# Review of minibinder designs against a nitrite reductase small subunit

The target is the nitrite reductase (NAD(P)H) small subunit from an Acidimicrobiales bacterium.

Target sequence: MSRWIRVVPTDDLIEGRGVCGLVGESCVAVFRLPGGSFAAVGGIDPRSGANVMAHGLTGSVEVDGQDVAFVASPLDKHRYRLDTGDALASDEPGLGCWPFRVVDDIVEVAAAVGEWVAPGPVVG

Starting binder sequence: SEEKKEMRELLEALEKMAKAVEEGKEKIDEKEKEKIIRKLEKLIEYLKENPERAKNVDNILSVFPRAIKALKKGKPTFSRIKNAILHIEVLLND

In silico complex, binder last:
């Protein structure tokens, strides 16, 4: 069963400023985009492991004739697409993106119903 | 339904690939990649023919074409596999 987690009212979202919410076991950063749409990407900077992406600088850049909204890590300025969470200019790991919807002016994000098995600790 | 069965098979295949990537395998079975690509293409086609299924989640279709592109280029990242899995899980449970 999908679980929809109420993260943030749309009225509390300001363009260029993300809000971090806990969705299941994941830190998810929710953004309002230019034009009034929204994005839900991972809050963890994959290069540092720090939960900082909600505080990243947003912007737009033209890629293949299309404006692409991005968020830049506040730590190293690496840019990630807000529509997919992908790293903008590399094959490196991205943020991930979460399914989201707007219901009653609240951004809701779906918690995973499947399970990812994290690698176990290294046994020396 | 037949559509749900197809989505569950796709989900299972993606979960296996995700585990392999997490375990650090450098080689992904090309036959498995082709199977996943075909299943993703069918899912996209189904959603185009059934737009009411795509309307329940504002970003449901943003991930699948990029997952196909990554699979055609080589080894997909864990993040891209995870993105696809999460969106398929929503389709299965809504």
């Amino acid at each position: 069963m999908s679980r929809w987690i109420r993260v943030v009212p749309t009225d509390d979202l300001i363009e260029g400023r993300g809000v971090c919410g806990l969705v299941g076991e994941s830190c998810v950063a929710v953004f309002r985009l230019p034009g009034g749409s929204f994005a839900a990407v991972g809050g963890i900077d994959p290069r540092s492991g720090a939960n900082v992406m909600a505080h990243g600088l947003t912007g737009s850049v033209e890629v293949d004739g299309q404006d692409v909204a991005f968020v830049a890590s506040p730590l190293d300025k690496h840019r990630y697409r807000l529509d997919t969470g992908d790293a903008l200019a590399s094959d490196e790991p991205g943020l991930g993106c979460w399914p989201f919807r707007v219901v009653d002016d609240i951004v809701e994000v779906a918690a995973a119903v499947g399970e990812w098995v994290a690698p176990g600790p290294v046994v020396g | 339904s037949e559509e749900k069965k197809e989505m569950r098979e796709l989900l299972e295949a993606l979960e296996k690939m995700a585990k392999a990537v997490e375990e650090g395998k450098e080689k992904i079975d090309e036959k498995e990649k082709e199977k996943i690509i075909r299943k993703l293409e069918k899912l996209i086609e189904y959603l185009k023919e059934n737009p009411e299924r795509a309307k329940n989640v504002d970003n449901i279709l943003s991930v699948f074409p990029r997952a196909i592109k990554a699979l055609k280029k080589g080894k997909p990242t864990f993040s891209r596999i995870k993105n696809a899995i999460l969106h398929i899980e929503v389709l299965l449970n809504d």

Every structure and outcome here is a computed prediction, and none rests on a binding measurement.

## Design 1: position 81

The edit p.Ile81Val, made on the starting binder as template, is predicted to be tolerated. It removes a methylene group from a side chain in helix 4. Neither isoleucine nor valine keeps a steady contact with the target, which probably explains the indifference. The template keeps Ile81.

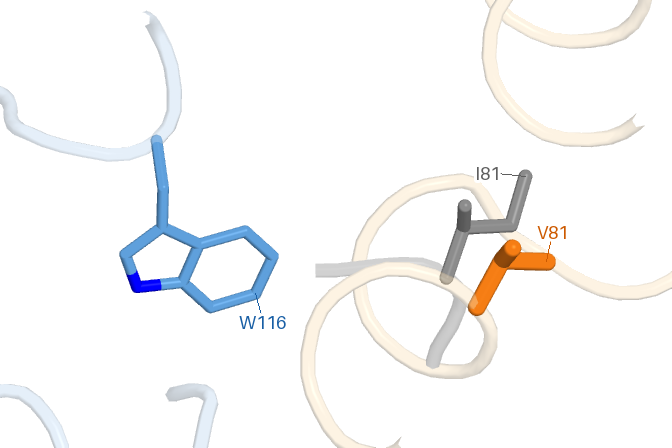
The site of p.Ile81Val with target Trp116, showing the old side chain in gray, the new one in orange and the target in blue. Each close-up shows one of several predicted models, with close polar atoms joined by dashes; only those that persist from model to model count as bonds in the text.

## Design 2: positions 18, 63 and 89

With p.Ala18Val, p.Val63Arg and p.Glu89Ser, the binder is less likely to bind, by the model, and has no reliable placement. In the template, Ala18 in helix 1 rests against target Trp116, Val63 in helix 3 grazes target Cys97, and Glu89 in helix 4 lies against target Val113 and hydrogen-bonds to its backbone. Serine may be too short for that bond, though either enlarged side chain could also interfere. The edits are dropped.

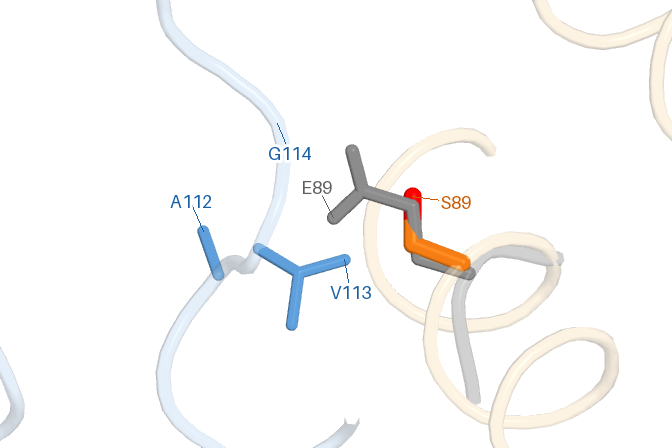
The edit p.Glu89Ser, overlaid on the template's pose, with target Ala112, Val113 and Gly114.

## Design 3: position 77

The edit p.Thr77His is expected to hurt, leaving the binder's position uncertain. Thr77 sits in the loop before helix 4 and only brushes target Asp91 and Glu92. Such faint contacts do not explain the result, although a ring might disturb the loop's shape. Thr77 stays.

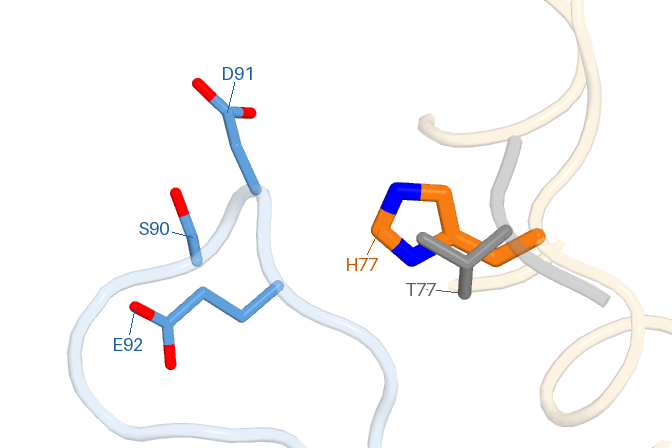
The edit p.Thr77His with target Ser90, Asp91 and Glu92.

## Design 4: positions 62, 66 and 83

Combining p.Ser62Glu, p.Arg66Tyr and p.Asn83Val is predicted to be damaging, and no convincing complex emerges. The template's Asn83, in helix 4, hydrogen-bonds to the backbone of target Thr84 and Cys97 while lying against Gly96 and Cys97. A valine side chain cannot make such bonds.

In helix 3, Ser62 skims target Asp83 and Thr84, so glutamate could bring two negative charges together. Arg66 leans on target Thr84, close to the like charge of target Arg81. Tyrosine would remove that repulsion, but its own effect is hidden among the others. The template is unchanged.

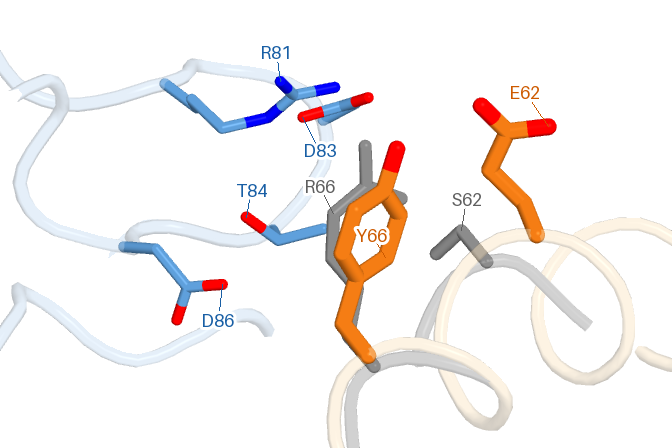
The edits p.Arg66Tyr and p.Ser62Glu, superimposed on the template's pose, with target Arg81, Asp83, Thr84 and Asp86.

## Design 5: position 78

The edit p.Phe78Tyr is predicted to be neutral. Phe78, in helix 4, rests on target Trp116, whereas the tyrosine has no lasting target contact. Since the loss costs nothing evident, this contact seems to contribute little. The template retains Phe78.

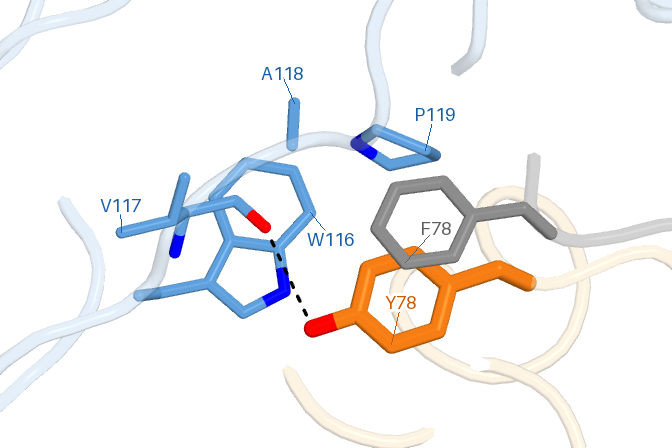
The edit p.Phe78Tyr with target Trp116, Val117, Ala118 and Pro119.

## Design 6: position 57

The edit p.Val57Ile makes the binder less likely to bind, by the model, which cannot place it with confidence. Val57, in the loop before helix 3, nestles against target Trp4 and Pro99. Isoleucine is similarly nonpolar and branched, so the likely inference is a close fit with little room for another methylene group. Val57 is kept.

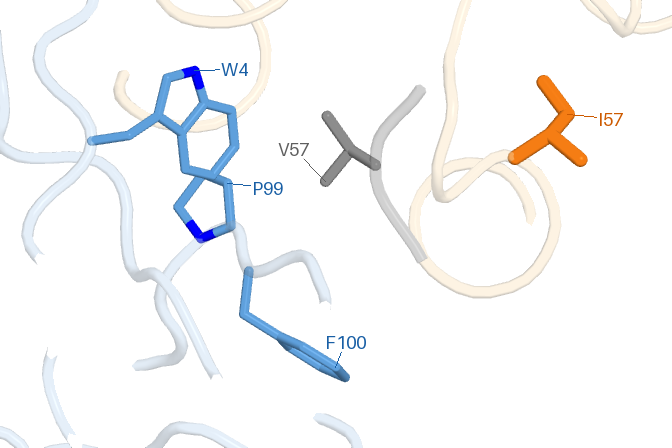
The edit p.Val57Ile, laid over the template's pose, with target Trp4, Pro99 and Phe100.

## Design 7: positions 63, 66 and 85

Together, p.Val63Phe, p.Arg66Glu and p.Ile85Gly are expected to hurt, and the binding arrangement becomes unclear. Glycine gives up the contact of Ile85 with target Trp116 and may loosen helix 4. Phenylalanine adds bulk where Val63 just reaches target Cys97. Glutamate at 66 could pair with target Arg81, but target Asp83 and Asp86 are also nearby. The effects cannot be separated, and no edit is adopted.

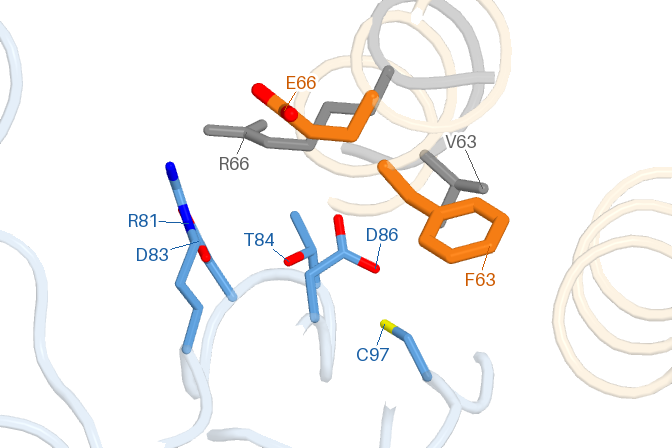
The edits p.Arg66Glu and p.Val63Phe with target Arg81, Asp83, Thr84, Asp86 and Cys97.

## Design 8: positions 22, 57 and 59

The set p.Glu22Met, p.Val57Glu and p.Asn59Arg is predicted to be damaging, with no dependable docking. Glu22 in helix 1 has no steady target contact, so suspicion falls on the loop edits. Glutamate puts a charge where Val57 meets nonpolar target Trp4 and Pro99. Asn59 lies against target Phe100 and hydrogen-bonds to the backbone of Trp98 and Phe100, a short-range arrangement that long arginine may not reproduce. The template stands.

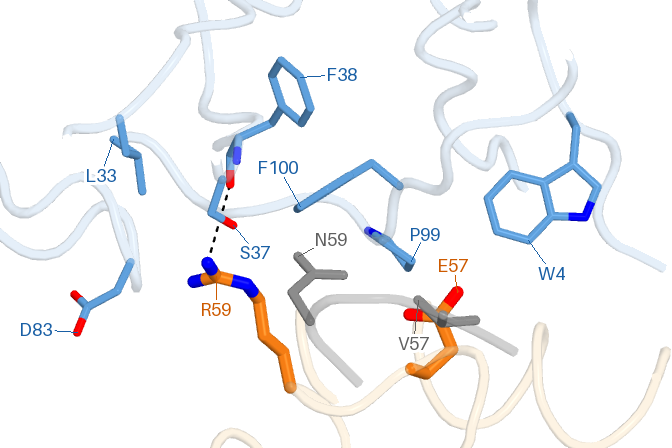
The edits p.Asn59Arg and p.Val57Glu with target residues including Trp4, Asp83, Pro99 and Phe100.

## Design 9: position 80

The edit p.Arg80His leaves the binder less likely to bind, by the model, and without a settled position. Arg80 in helix 4 lies against target Asp86 and forms a salt bridge with it. Histidine is shorter and mostly uncharged at neutral pH, so it probably lacks both the reach and the charge for this pairing. Arg80 remains.

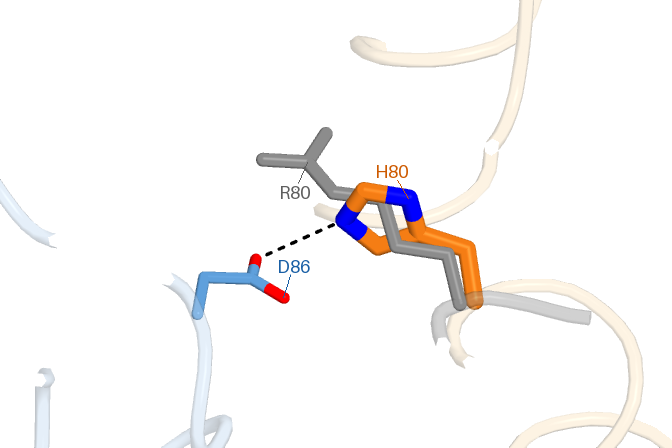
The edit p.Arg80His with target Asp86.

## Design 10: positions 86, 87 and 90

The edits p.Leu86Ile, p.His87Arg and p.Val90Leu are expected to hurt, yielding no trustworthy complex. All three positions in helix 4 converge on target Pro99. Leu86 also meets target Trp98 and Ala112, His87 meets Cys97 and Trp98, and Val90 meets Trp4. Changing branching, charge and size at once may spoil the fit around the proline, but no single culprit can be named. All are discarded.

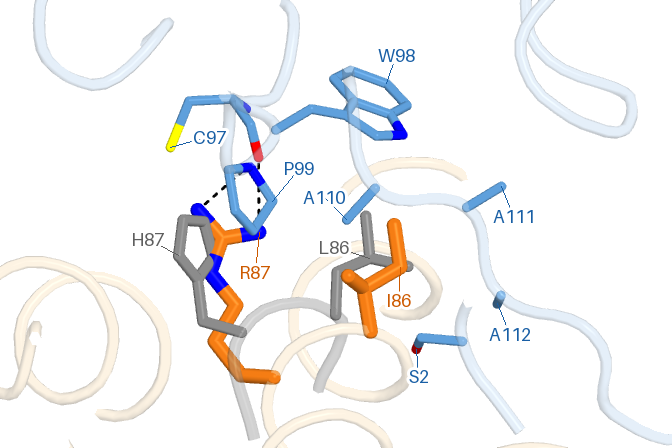
The edits p.Leu86Ile and p.His87Arg with target residues including Cys97, Trp98, Pro99 and Ala112.

## Design 11: positions 82, 85 and 86

Introducing p.Lys82Glu, p.Ile85Lys and p.Leu86Ile is predicted to be damaging, and the binder's placement is unresolved. Lys82 in helix 4 lightly touches target Trp98 and Trp116, and glutamate is generally a poorer partner for aromatic faces. Lysine at 85 replaces a nonpolar contact with target Trp116. Isoleucine at 86 branches close to the backbone and may sit poorly against target Trp98 and Pro99, though it is again not tested alone. The template does not change.

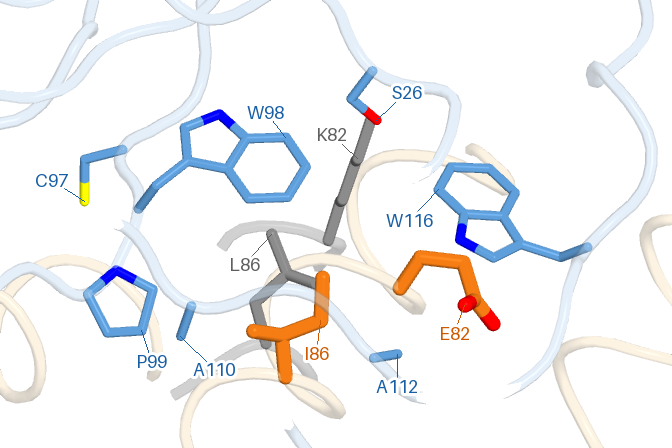
The edits p.Leu86Ile and p.Lys82Glu with target residues including Trp98, Pro99, Ala112 and Trp116.

## Design 12: positions 63, 80 and 83

A binder carrying p.Val63Asn, p.Arg80Gln and p.Asn83Val is less likely to bind, by the model, with no clear binding mode. Glutamine cannot form the salt bridge to target Asp86, consistent with Design 9. Valine again removes the amide that reaches the backbone of target Thr84 and Cys97, and position 63 turns polar beside target Cys97. Any of these could contribute, and none is carried forward.

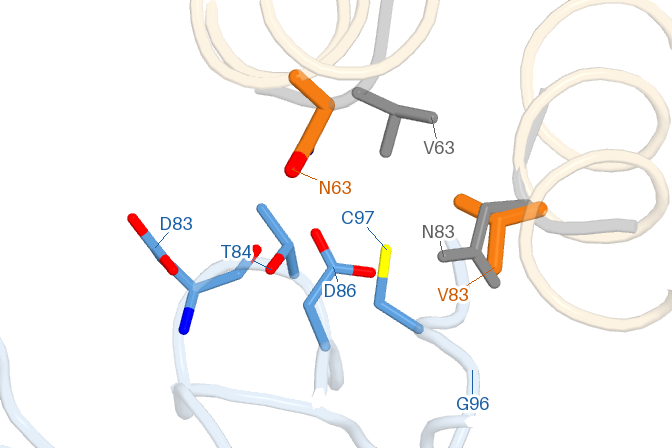
The edits p.Asn83Val and p.Val63Asn, overlaid on the template's pose, with target Asp83, Thr84, Asp86, Gly96 and Cys97.

## Design 13: positions 59, 66 and 94

The combination of p.Asn59Glu, p.Arg66Lys and p.Asp94Gly is expected to hurt, and the modelled complex is unreliable. Unlike asparagine, a charged glutamate at 59 cannot donate a hydrogen bond to the target's backbone around Trp98 and Phe100, a plausible cause. Lysine at 66 preserves the positive charge near target Arg81, while the terminal Asp94 only grazes target Ser2 and Trp4. The edits are set aside.

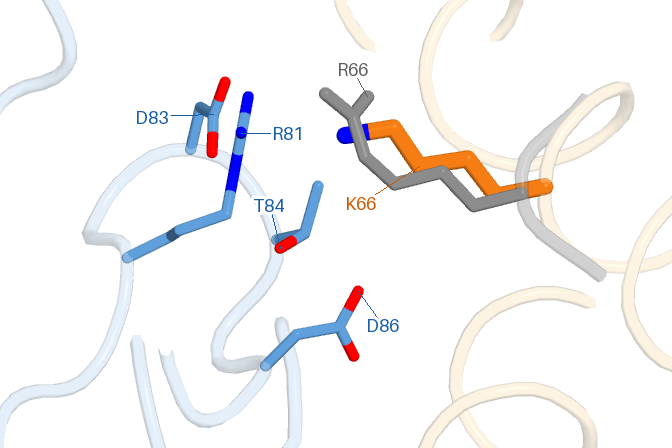
The edit p.Arg66Lys with target Arg81, Asp83, Thr84 and Asp86.

## Design 14: positions 56, 86 and 90

Applying p.Asn56Glu, p.Leu86Trp and p.Val90His is predicted to be damaging, and the binder finds no definite seat. Tryptophan's rigid rings may crowd target Trp98, Pro99 and Ala112, and histidine is larger and more polar than the valine lying against target Trp4 and Pro99. Asn56, in the loop, brushes target Arg101, but any attraction that glutamate adds there cannot be seen in this combination. The template is retained.

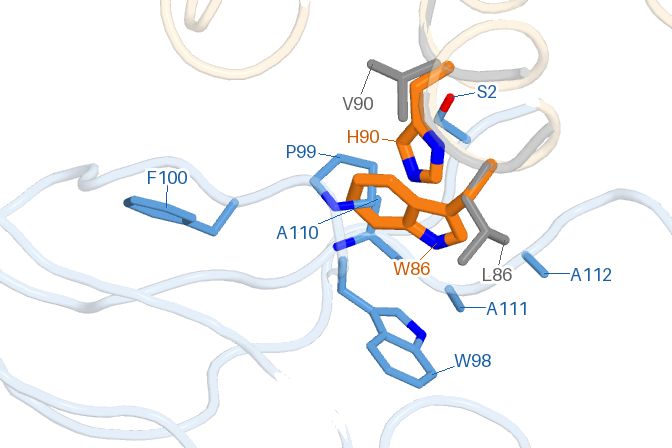
The edits p.Leu86Trp and p.Val90His, superimposed on the template's pose, with target residues including Trp98, Pro99, Phe100 and Ala112.

## Design 15: positions 56, 66 and 87

With p.Asn56Trp, p.Arg66Phe and p.His87Phe, the binder is more likely to bind, by the model. Position 56 trades its faint contact with target Arg101 for packing against target Trp4. Phe66 keeps the contact with target Thr84 and now rests against target Arg81, replacing a like-charge encounter with a ring that can suit arginine. Phe87 covers target Cys97, Trp98 and Pro99 as histidine does, with a less polar surface.

Added nonpolar contact and relieved repulsion plausibly explain the gain, but no edit can be credited alone. The similar tyrosine at 66 in Design 4 may have been masked by its companions. This design becomes the template.

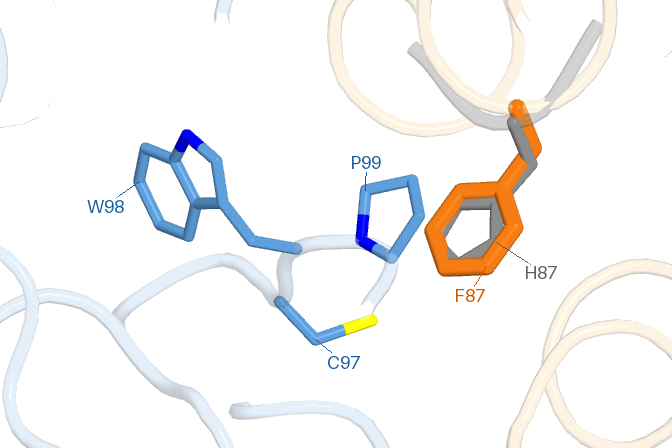
The edit p.His87Phe with target Cys97, Trp98 and Pro99.

## Design 16: positions 58, 62 and 89

The edits p.Asp58Tyr, p.Ser62Phe and p.Glu89Leu are expected to hurt greatly, leaving no credible placement. Asp58 in the loop lies against target Phe100, and their backbones share a hydrogen bond. Tyrosine could in principle keep that bond, but its bulk may displace the loop. Phenylalanine may likewise be too large where Ser62 skims target Asp83 and Thr84. Glu89 only brushes target Ser2 in this template, so it seems a less likely cause. The template remains Design 15.

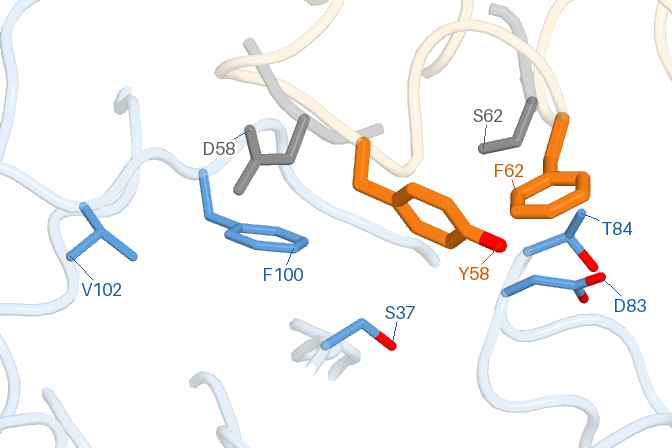
The edits p.Asp58Tyr and p.Ser62Phe with target Ser37, Asp83, Thr84, Phe100 and Val102.

## Design 17: position 86

The edit p.Leu86Arg is predicted to be highly advantageous. Arginine keeps leucine's contacts with target Trp98 and Pro99, gives up Ala112, and adds a hydrogen bond to the backbone of target Cys97. Its flexible stem apparently serves as a nonpolar surface while its tip finds a polar partner, a combination that the isoleucine and tryptophan tried earlier cannot offer in the same geometry.

Elsewhere on the binder, Ser62 gains a hydrogen bond to the backbone of target Asp83, Val63 settles against target Cys97 and Ser79 against target Gly94, while Lys82 leaves target Trp116. The benefit may thus include better seating overall. This design is the new template.

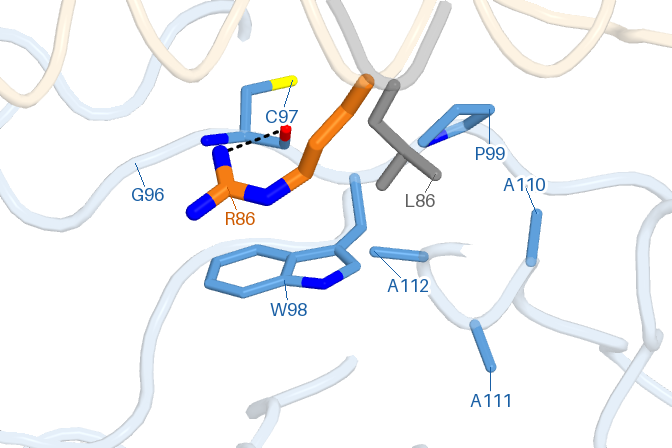
The edit p.Leu86Arg with target residues including Cys97, Trp98, Pro99 and Ala112.

## Design 18: positions 73, 79 and 87

Adding p.Lys73Arg, p.Ser79Val and p.Phe87Met is expected to help. Lys73 in helix 3 has no steady target contact, whereas arginine forms a salt bridge with target Asp91. Val79 in helix 4 still lies against target Gly94 but forfeits serine's hydrogen bond to its backbone. Met87 retains only target Pro99 from phenylalanine's contacts, and binder Asn93 loses a backbone hydrogen bond with target Ser2.

The new salt bridge is the most visible gain against these losses, but its share is not isolated. All three edits enter the template.

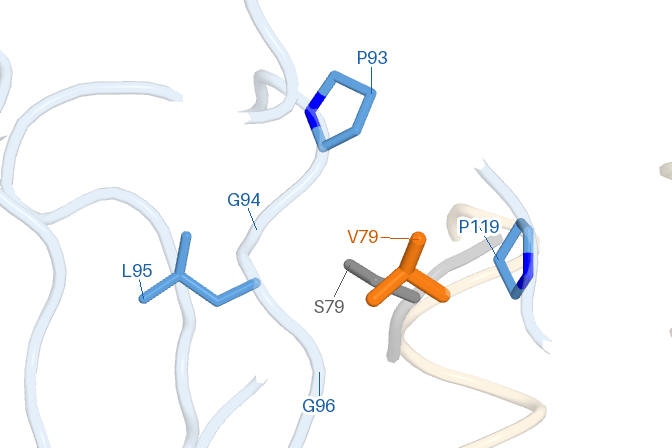
The edit p.Ser79Val with target Pro93, Gly94, Leu95, Gly96 and Pro119.

## Design 19: positions 15, 73 and 85

Making p.Glu15Lys, p.Arg73Gln and p.Ile85Pro is predicted to be severely damaging. Glutamine loses the salt bridge to target Asp91. Positions 15 and 85 have no steady target contact before or after, so any effect there is probably indirect. Proline lacks a backbone NH and may kink helix 4 right beside Arg86. The lost bridge and a distorted helix are both plausible causes, and the template stays as it is.

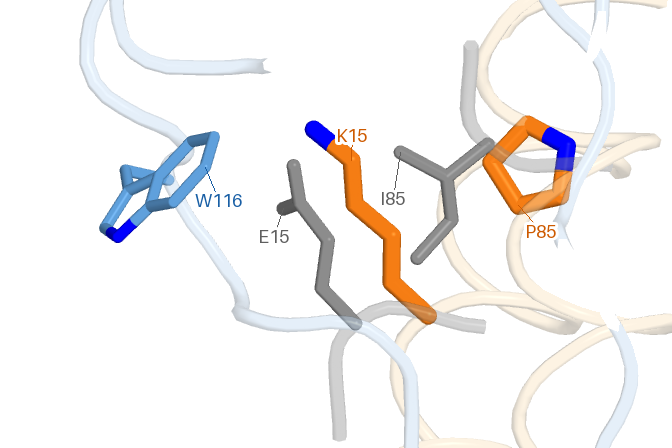
The edits p.Glu15Lys and p.Ile85Pro with target Trp116.

## The resulting binder

Design 18 is the best overall. It is far more likely to bind than the start, by the model, and its interface is predicted with confidence. Its net edits are p.Asn56Trp, p.Arg66Phe, p.Lys73Arg, p.Ser79Val, p.Leu86Arg and p.His87Met.

Final binder sequence: SEEKKEMRELLEALEKMAKAVEEGKEKIDEKEKEKIIRKLEKLIEYLKENPERAKWVDNILSVFPFAIKALKRGKPTFVRIKNAIRMIEVLLND

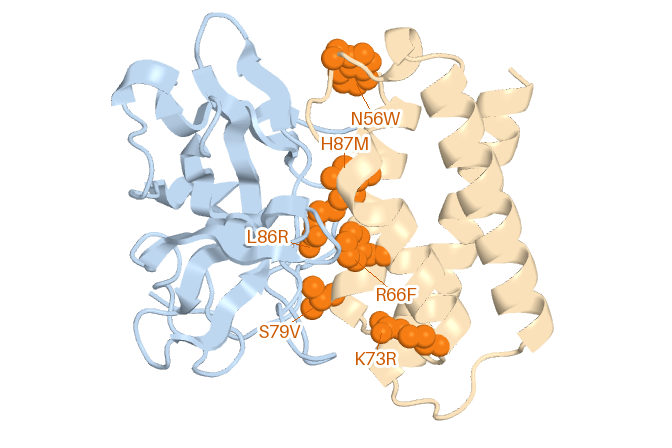
The whole final complex, with the target in pale blue, the binder in pale orange and side chains that differ from the start as orange spheres.

## What this target wants from a binder

The predictions favor close nonpolar packing around target Trp4 and Pro99, supplied by binder Trp56, Val57, Met87 and Val90. Valine is preferred at 57, where even isoleucine is expected to hurt, while methionine and phenylalanine both appear at 87 in improved designs.

They also favor hydrogen bonds to the target's exposed backbone. Binder Asp58 and Asn59 engage the stretch from target Trp98 to Phe100, small Ser62 reaches target Asp83, and Asn83 reaches target Thr84 and Cys97. Arginine at 86, which both packs and bonds here, is the clearest single predicted gain.

Around this center, the model favors arginines at binder 80 and 73 opposite target Asp86 and Asp91, and phenylalanine at 66 against target Arg81. The evidence for 80 comes from a lone edit, while that for 66 and 73 comes from combinations. Contact with target Trp116 appears dispensable, as the final binder has no steady hold on it.

The predictions argue against removing those salt bridges and against histidine at 77. More tentatively, since these edits come in groups, they disfavor replacing Asn59 or Asn83, adding bulk at binder 58, 62, 63 or 90, and placing glycine or proline within helix 4.